User: My target is a bacterial protein with a polyphosphate kinase-2-related domain.

Target sequence: MGFCTQAQYKRFLKKVTTYEENFILDGGKTILLKLYFSVSKEEQARRFERRRNDPLRQWKLSEVDLQAQELWDEFTEKKRILLRKTHKKKSPWYVIRSDNKHLARRETMKLILSAVKYRGRSRTLNFKVDPEIVIPGDVEYKLMTKEKKKYGAALK

Starting minibinder: GEEPPIRRLIRRVRPIVDEALDDADADSGEIDLPDFDTPAILRLPASENDDYPTRYEDYKDYLRARS

Co-folded model of the target and the binder:
Amino acid sequence: MGFCTQAQYKRFLKKVTTYEENFILDGGKTILLKLYFSVSKEEQARRFERRRNDPLRQWKLSEVDLQAQELWDEFTEKKRILLRKTHKKKSPWYVIRSDNKHLARRETMKLILSAVKYRGRSRTLNFKVDPEIVIPGDVEYKLMTKEKKKYGAALK
Amino acid sequence: GEEPPIRRLIRRVRPIVDEALDDADADSGEIDLPDFDTPAILRLPASENDDYPTRYEDYKDYLRARS
Repeated sequence: MGFCTQAQYKRFLKKVTTYEENFILDGGKTILLKLYFSVSKEEQARRFERRRNDPLRQWKLSEVDLQAQELWDEFTEKKRILLRKTHKKKSPWYVIRSDNKHLARRETMKLILSAVKYRGRSRTLNFKVDPEIVIPGDVEYKLMTKEKKKYGAALK
Repeated sequence: GEEPPIRRLIRRVRPIVDEALDDADADSGEIDLPDFDTPAILRLPASENDDYPTRYEDYKDYLRARS
């Protein structure tokens, strides 16, 4: 879907949030949990480098790294717009910082277990997420907007 | 039913979360343009007794199907 103008993208996202609200209200049997698994620029480069340490492909490492860096700001801006336009009180985003997959799994499971009713759940049981790992979508896009204003681009 | 409900929920959901985290890792640009991040939607039953199947969807695909 890297084909439309930014205005077309924003208009499209408004339609999607209407659909999501209707889906959530219909029947009450389903919860939508919107998860943005976010990988830092450095960790993505590290994961890419690990894959590139295949001896048959070592000669292409720097060219692809540059391409990934050039596209990073564009995708980061799309993340900010996605969160800004589709984070709603009734259908919120949660950004999951996923550089450490073990911690991301643990904190995501806490979110899920907090959202679903099950027999024997204690009212005092609290699946508190780590705020360094799980960030509400509105908190995240507001920070990214401040960074864009201050630095000319959002930082992840 | 001998298994505690919370353990059954964990077993049902854990593979889906693992898949989502592996997808983020797998899209690091080995073939074409890399996907840097993975926006996803997880559809959960509201309670352990609801029949609605648990589903993971890549949010880009979710948006495309609604366009």

What is the site like?

Expert: It combines an exposed strand edge with neighboring helices. Binder residues 38 to 44 pair with the target strand running from Ile31 to Phe37. The binder's first helix covers target Phe37, Met109, Ile112 and Leu113 and reaches a basic patch around Arg47 and Lys101. Its second helix lies by target Val16 and Tyr19. All structures and binding effects here are computed by a model, not measured.

User: Binder Ala40 pairs with target Leu35 through the backbone and touches Phe37. How would binding shift with A40V?

Expert: It is predicted to strengthen, so this variant becomes the baseline. Val40 keeps the same partners, while binder Tyr59 loses some, so contacts don't explain the gain. Valine's preference for strands may steady the pairing.

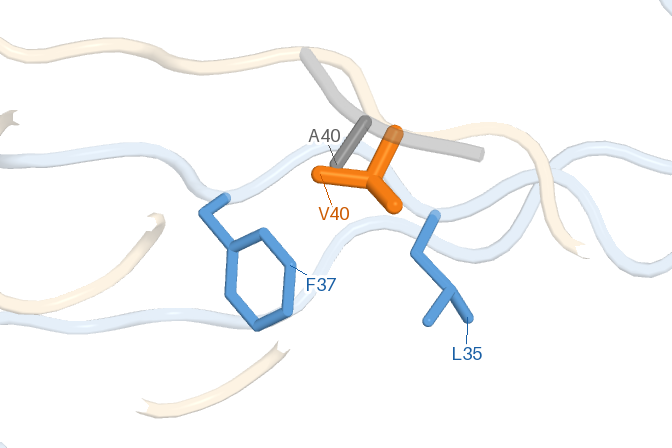
A40V beside target Leu35 and Phe37, with the old side chain gray, the new one orange and target residues blue. Each close-up shows one of several predicted models, with close polar atoms joined by dashes; some don't hold up in repeat predictions, and the text doesn't count them.

User: Is a variant with I6F, L9Y and L42V expected to keep, gain or lose binding? Binder Ile6 and Leu9 together cover target Leu113, Val116 and Tyr118, and Leu42 meets target Leu33 and Ile112.

Expert: It is expected to lose binding. Phe6 has no stable partner, Tyr9 retains only target Val116, and Val42 keeps only its backbone bond. Poorer hydrophobic fit is the likely cause, though no mutation is isolated.

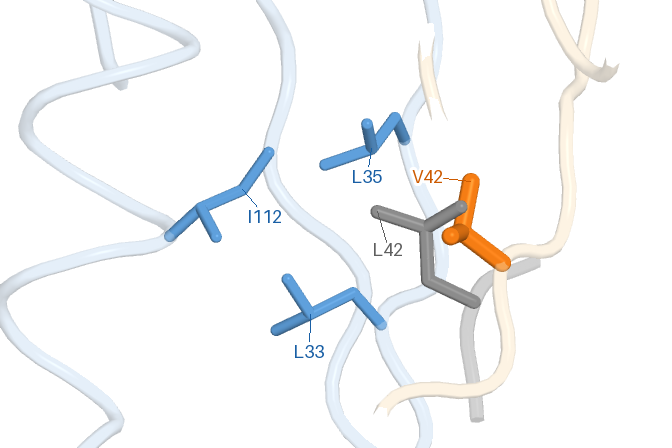
L42V with target Leu33, Leu35 and Ile112.

User: Binder Leu63 has no lasting target contact in the baseline. Is L63M an improvement?

Expert: No, it is predicted to be on par, so the baseline stays. Met63 reaches target Tyr36 and Lys78, but those contacts bring no evident benefit.

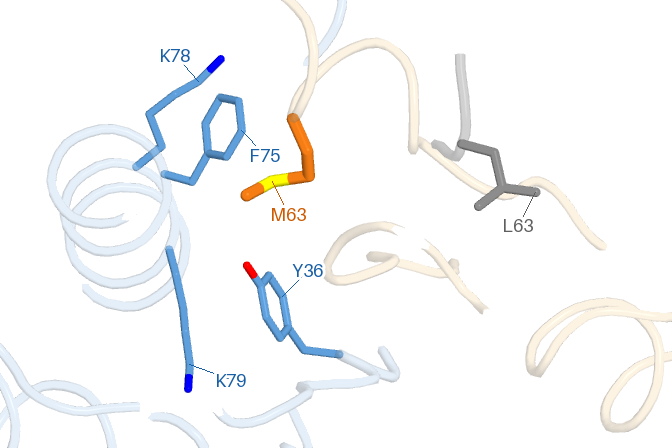
L63M near target Tyr36 and Lys78, with the old binder overlaid on the new pose.

User: What happens with D22M, E48F and A65K? Binder Asp22 and Glu48 form salt bridges with target Lys101 and Arg119 respectively, and Ala65 grazes target Gln8.

Expert: Predicted binding gets weaker, and the pose moves. Met22 and Lys65 find no stable partners, while Phe48 keeps a backbone bond to target Lys117 and leans on Val116. Removing acids that face basic target residues plausibly costs more than this packing returns.

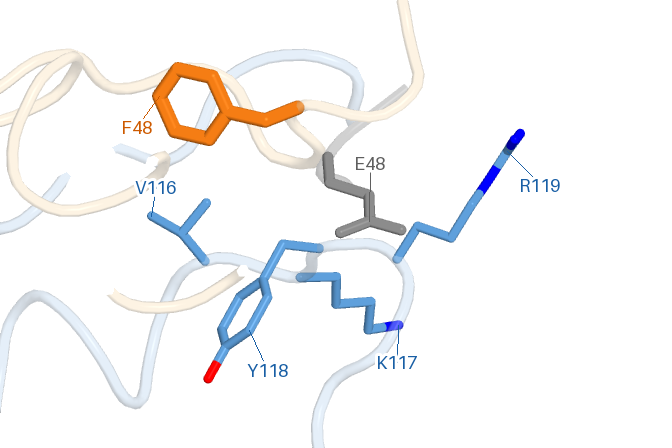
E48F with target Val116, Lys117, Tyr118 and Arg119.

User: Binder Asp37 hydrogen-bonds to target Tyr36 and Val39 and pairs with Lys156. Binder Tyr62 touches target Phe12 and Lys15, while Ser67 is free. Would D37W, Y62F and S67W make binding stronger?

Expert: No, modelled binding stays about the same. Both tryptophans reach target Phe75, and Phe62 still meets target Phe12. New aromatic packing may offset the lost polar bonds.

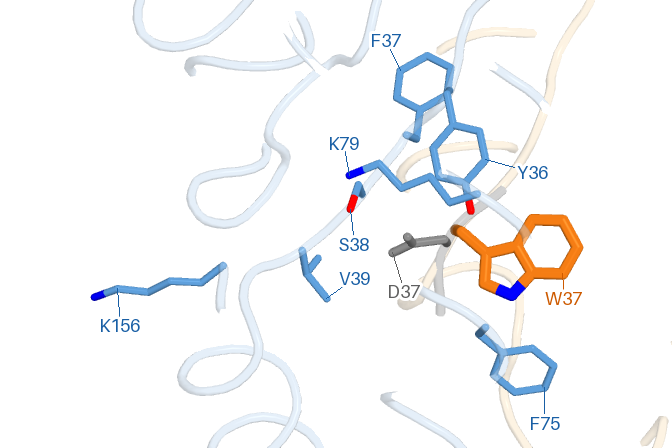
D37W with target Tyr36, Val39, Phe75 and Lys156.

User: How would binding shift with L33F, R43G and A46L? Binder Leu33 lacks a steady partner, Arg43 rests on target Thr30, and Ala46 meets target Lys29 and Ile31.

Expert: It is not predicted to shift. Phe33 nestles against target Phe48, Val64, Ala68 and Leu71, Leu46 keeps the same partners, and Gly43 hardly makes contact. A flexible glycine in the strand could cancel any benefit from the added packing.

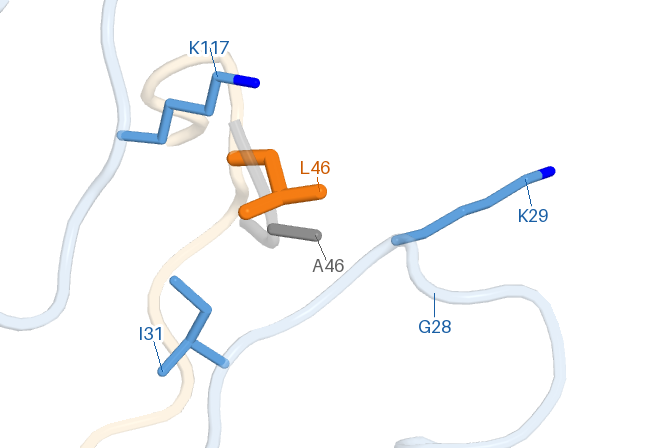
A46L with target Lys29, Ile31 and Lys117.

User: Binder Thr38 pairs with the backbone of target Phe37, Leu44 sits against target Leu33, Ile112 and Val116, and Tyr52 touches target Thr30. Should I expect T38W, L44F and Y52R to keep, gain or lose binding?

Expert: The prediction is a loss. Trp38 and Phe44 preserve the strand pairing, but Arg52 lets go of target Thr30 and the binder repositions. The larger rings may be hard to accommodate, or the missing tyrosine may matter.

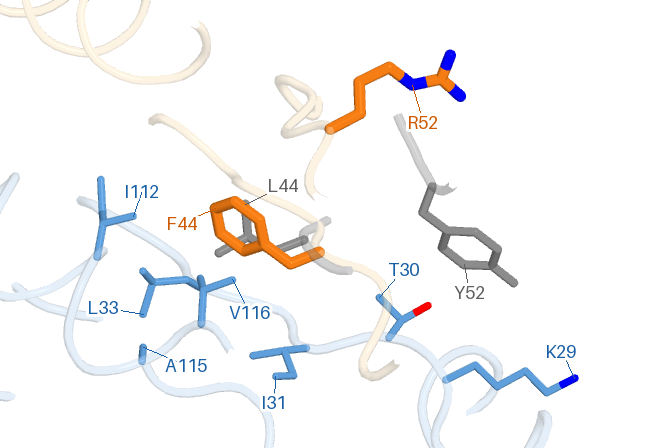
L44F and Y52R with target Thr30, Leu33, Ile112 and Val116.

User: Binder Lys60 makes no steady contact with the target. Does K60Y improve on the baseline?

Expert: No, it is a predicted step backward. Tyr60 finds no partner either, yet the pose changes and binder Tyr52 leaves target Thr30. Local contacts don't explain this, so the effect may run through the binder's own fold.

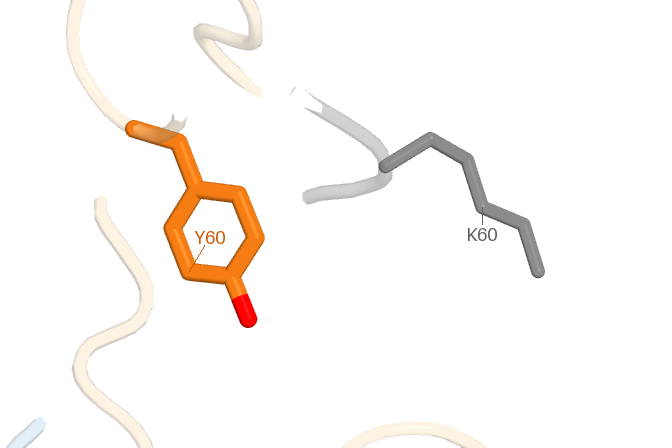
K60Y with the old binder overlaid on the new pose and no target residue near enough to draw.

User: What happens if we go with D23Y, P34S and T38R? Binder Asp23 is free, Pro34 touches target Phe3 and Ala68, and Thr38 has its backbone bond to target Phe37.

Expert: Computed binding is roughly unchanged, despite a different pose. Tyr23 stays unengaged, Ser34 bonds through its backbone to target Arg47, and Arg38 maintains the pairing. The loop seems to trade contacts for others of similar value.

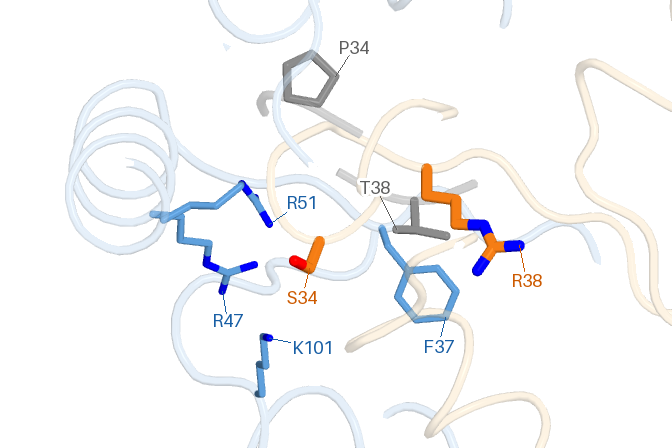
P34S and T38R near target Phe37 and Arg47, with the old binder overlaid on the new pose.

User: If the binder carried A24L, T38K and L44I, would binding get stronger? Its Ala24 has no stable partner, Thr38 pairs with target Phe37, and Leu44 contacts target Leu33, Ile112 and Val116.

Expert: Yes, it is predicted to get stronger, and these mutations join A40V in the baseline. In an adjusted pose, Leu24 lies against target Phe37, Ser38 and Val39, with a backbone bond to Arg47. Lys38 and Ile44 keep the strand pairing, although Ile44 loses the side-chain packing. Extending the helix's hydrophobic face with Leu24 is a plausible explanation, but its contribution isn't isolated.

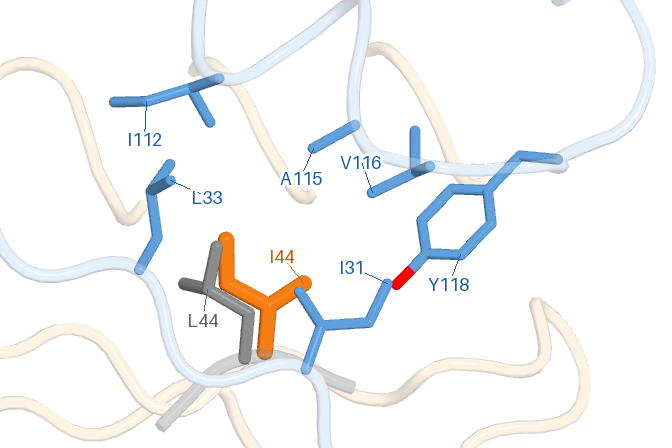
L44I with target Ile31, Leu33, Ile112 and Val116.

User: Binder Val13 rests on target Met109 and Ile112. Gly29 bonds through its backbone to target Arg57, which Glu30 brushes. How would V13A, G29N and E30Q shift binding?

Expert: It is expected to weaken. The binder moves, Ala13 retains only target Ile112, and both loop residues disengage. Alanine may be too small for this hydrophobic surface, and the loop may need glycine's flexibility.

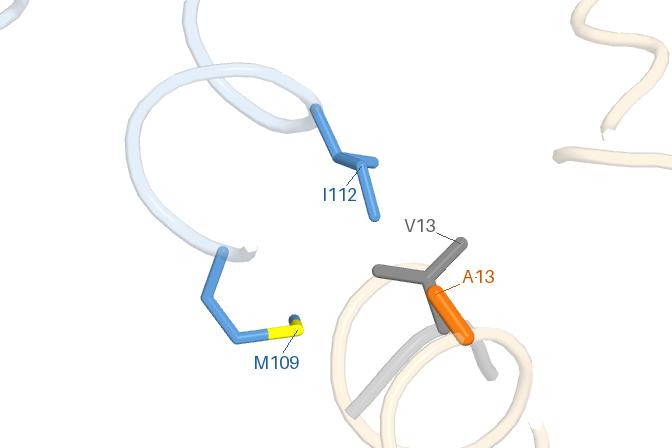
V13A with target Met109 and Ile112.

User: Is a variant with L21G, D25N and I31V expected to keep, gain or lose binding? Binder Leu21 sits among target Phe37, Lys101, Ala104 and Arg105. Asp25 forms salt bridges with target Arg47 and Lys101, and binder Ile31 skims target Arg51 and Val64.

Expert: It is expected to lose binding by a large margin. Gly21 and Asn25 hold no steady contacts, and the pose rearranges, with Val31's backbone bonding to target Arg105. The variant probably suffers from losing a hydrophobic anchor and charge pairing together, and glycine may also loosen the helix.

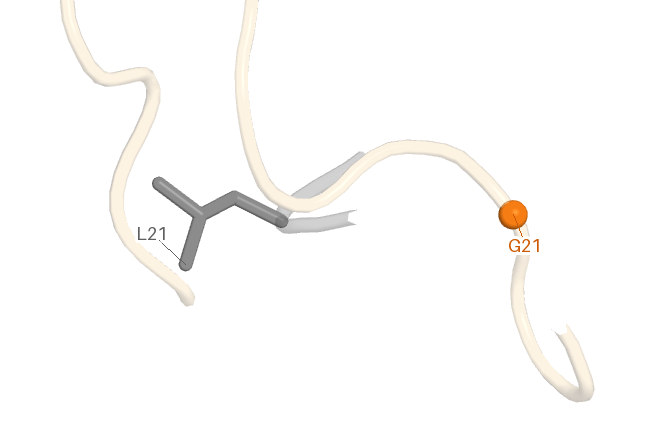
L21G with the old binder overlaid on the new pose and no target residue near enough to draw.

User: Binder Ser28 is free, Pro39 lies on target Tyr36 and Trp93, and Ser47 grazes target Tyr118. Are S28I, P39Q and S47D an improvement?

Expert: No, the prediction is on par. Ile28 reaches target Phe48, while Gln39 and Asp47 keep the same neighbors. Position 39 apparently can cover those aromatic rings without proline.

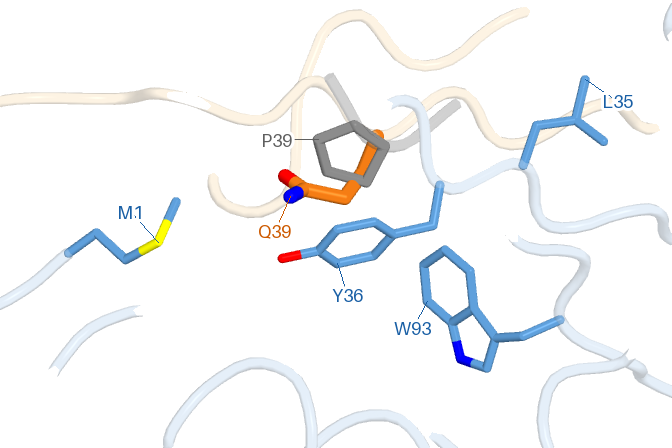
P39Q with target Tyr36 and Trp93.

User: What happens with F36M, S47D and E57R? Binder Phe36 touches target Gln44 and Arg47, Ser47 lightly meets target Tyr118, and Glu57 has no steady partner.

Expert: Predicted binding hardly changes. Met36 keeps target Gln44, Asp47 remains marginal, and Arg57 stays unengaged. These positions seem fairly tolerant.

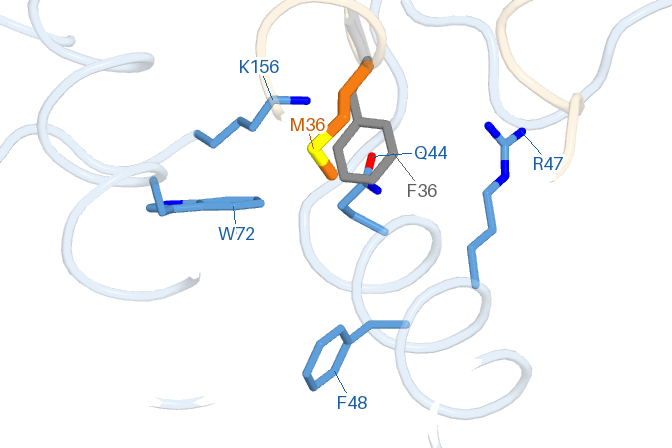
F36M with target Gln44, Arg47 and Trp72.

User: Binder Lys38 contacts target Phe37 only through the backbone. Would K38E make binding stronger?

Expert: No, it is predicted to weaken instead. Glu38 keeps that bond, so its own contacts give no explanation. Elsewhere, binder Leu9 and Pro45 lose target Tyr118. The charge reversal may act indirectly, perhaps by crowding another acid beside binder Asp35 and Asp37.

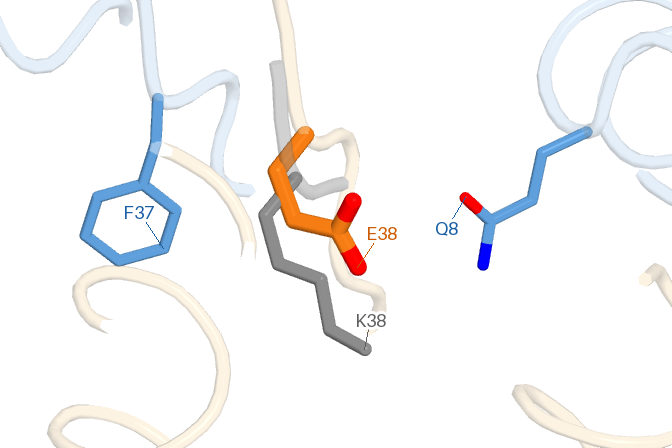
K38E with target Gln8 and Phe37.

User: In this baseline, binder Leu63 just brushes target Tyr9 and Leu82. How would binding shift with L63M here?

Expert: Again, no shift is predicted. Met63 only grazes target Phe12, which suggests this position is too loosely engaged for the swap to matter.

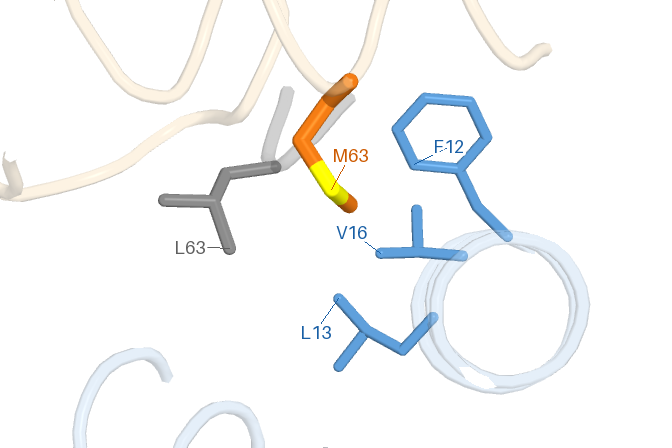
L63M near target Phe12, Leu13 and Val16, with the old binder overlaid on the new pose.

User: Binder Leu42 pairs with target Leu33 and now presses against Leu35 and Ile112. Is L42V alone expected to keep, gain or lose binding?

Expert: It is expected to lose binding. Val42 holds the backbone bond but loses the packing, as in the earlier combined variant. Valine suits strands, yet here it is probably too short to reach the hydrophobic surface.

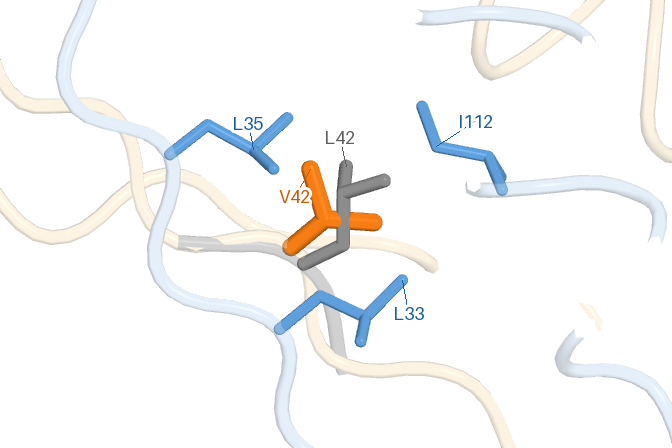
L42V with target Leu33, Leu35 and Ile112.

User: Binder Leu33 touches target Leu71, Pro45 has a backbone bond to target Tyr118, and Ser67 is free. Do L33D, P45E and S67N improve on the baseline?

Expert: Yes, they are a predicted improvement and are carried forward. Asp33 has no stable partner, Glu45 skims target Lys29 and Thr30, and Asn67 rests on target Phe12. The binder resettles, bringing its Leu9 onto target Leu113 and its Val17 onto target Met109 while other contacts lapse. The gain may come from this repositioning, since the mutated residues' own contacts explain little.

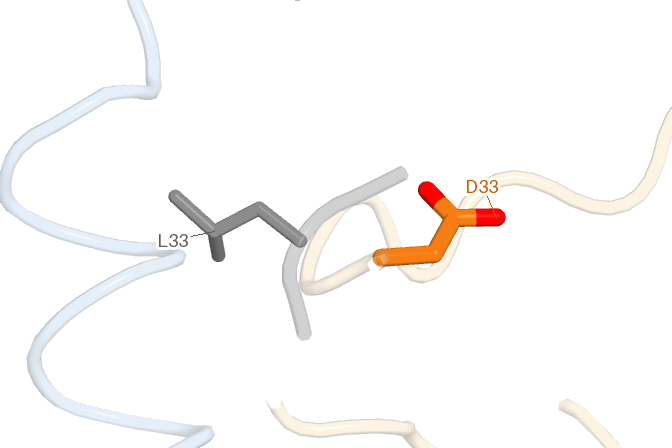
L33D with the old binder overlaid on the new pose and no target residue near enough to draw.

User: Which design is best overall?

Expert: This latest baseline, carrying A24L, L33D, T38K, A40V, L44I, P45E and S67N. Its interface is confidently modelled, and its predicted binding is far better than the starting design's.

Final sequence: GEEPPIRRLIRRVRPIVDEALDDLDADSGEIDDPDFDKPVILRIEASENDDYPTRYEDYKDYLRARN

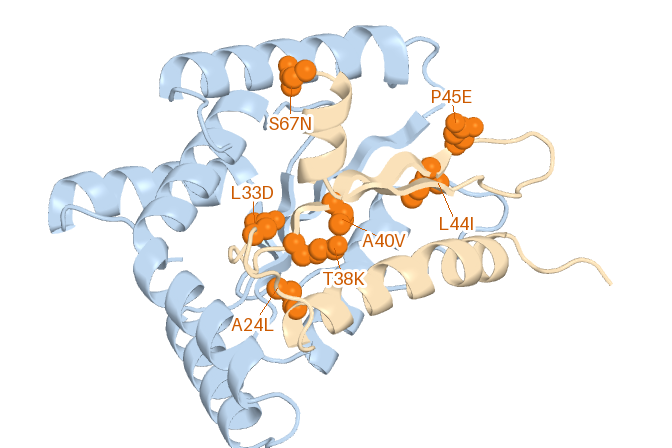
The whole final complex, with the target pale blue, the binder pale orange and side chains that differ from the start as orange spheres.

User: What does this target want from a binder?

Expert: The predictions favor a paired strand beside a hydrophobic helix face. On the binder's strand, they prefer valine to alanine at 40 and leucine to valine at 42, each supported by a single mutation. Leucine or isoleucine fits at 44, and lysine fares better than glutamate at 38.

On the binder's first helix, they favor aliphatic side chains at 6, 9, 13, 21 and 24, covering the target from Tyr118 across Ile112 to Phe37. Acids at binder positions 22 and 25 complement the basic patch around target Lys101. These preferences come from combined mutations, so individual contributions are less certain.

Binder positions 36, 39, 47 and 63 tolerate the substitutions tried. The predictions argue against shrinking the hydrophobic anchors, especially removing Leu21 together with Asp25's charge. Variants with aromatics at 6, 9, 44 or 60 also have weaker predicted binding, so bulk alone is no substitute for fit.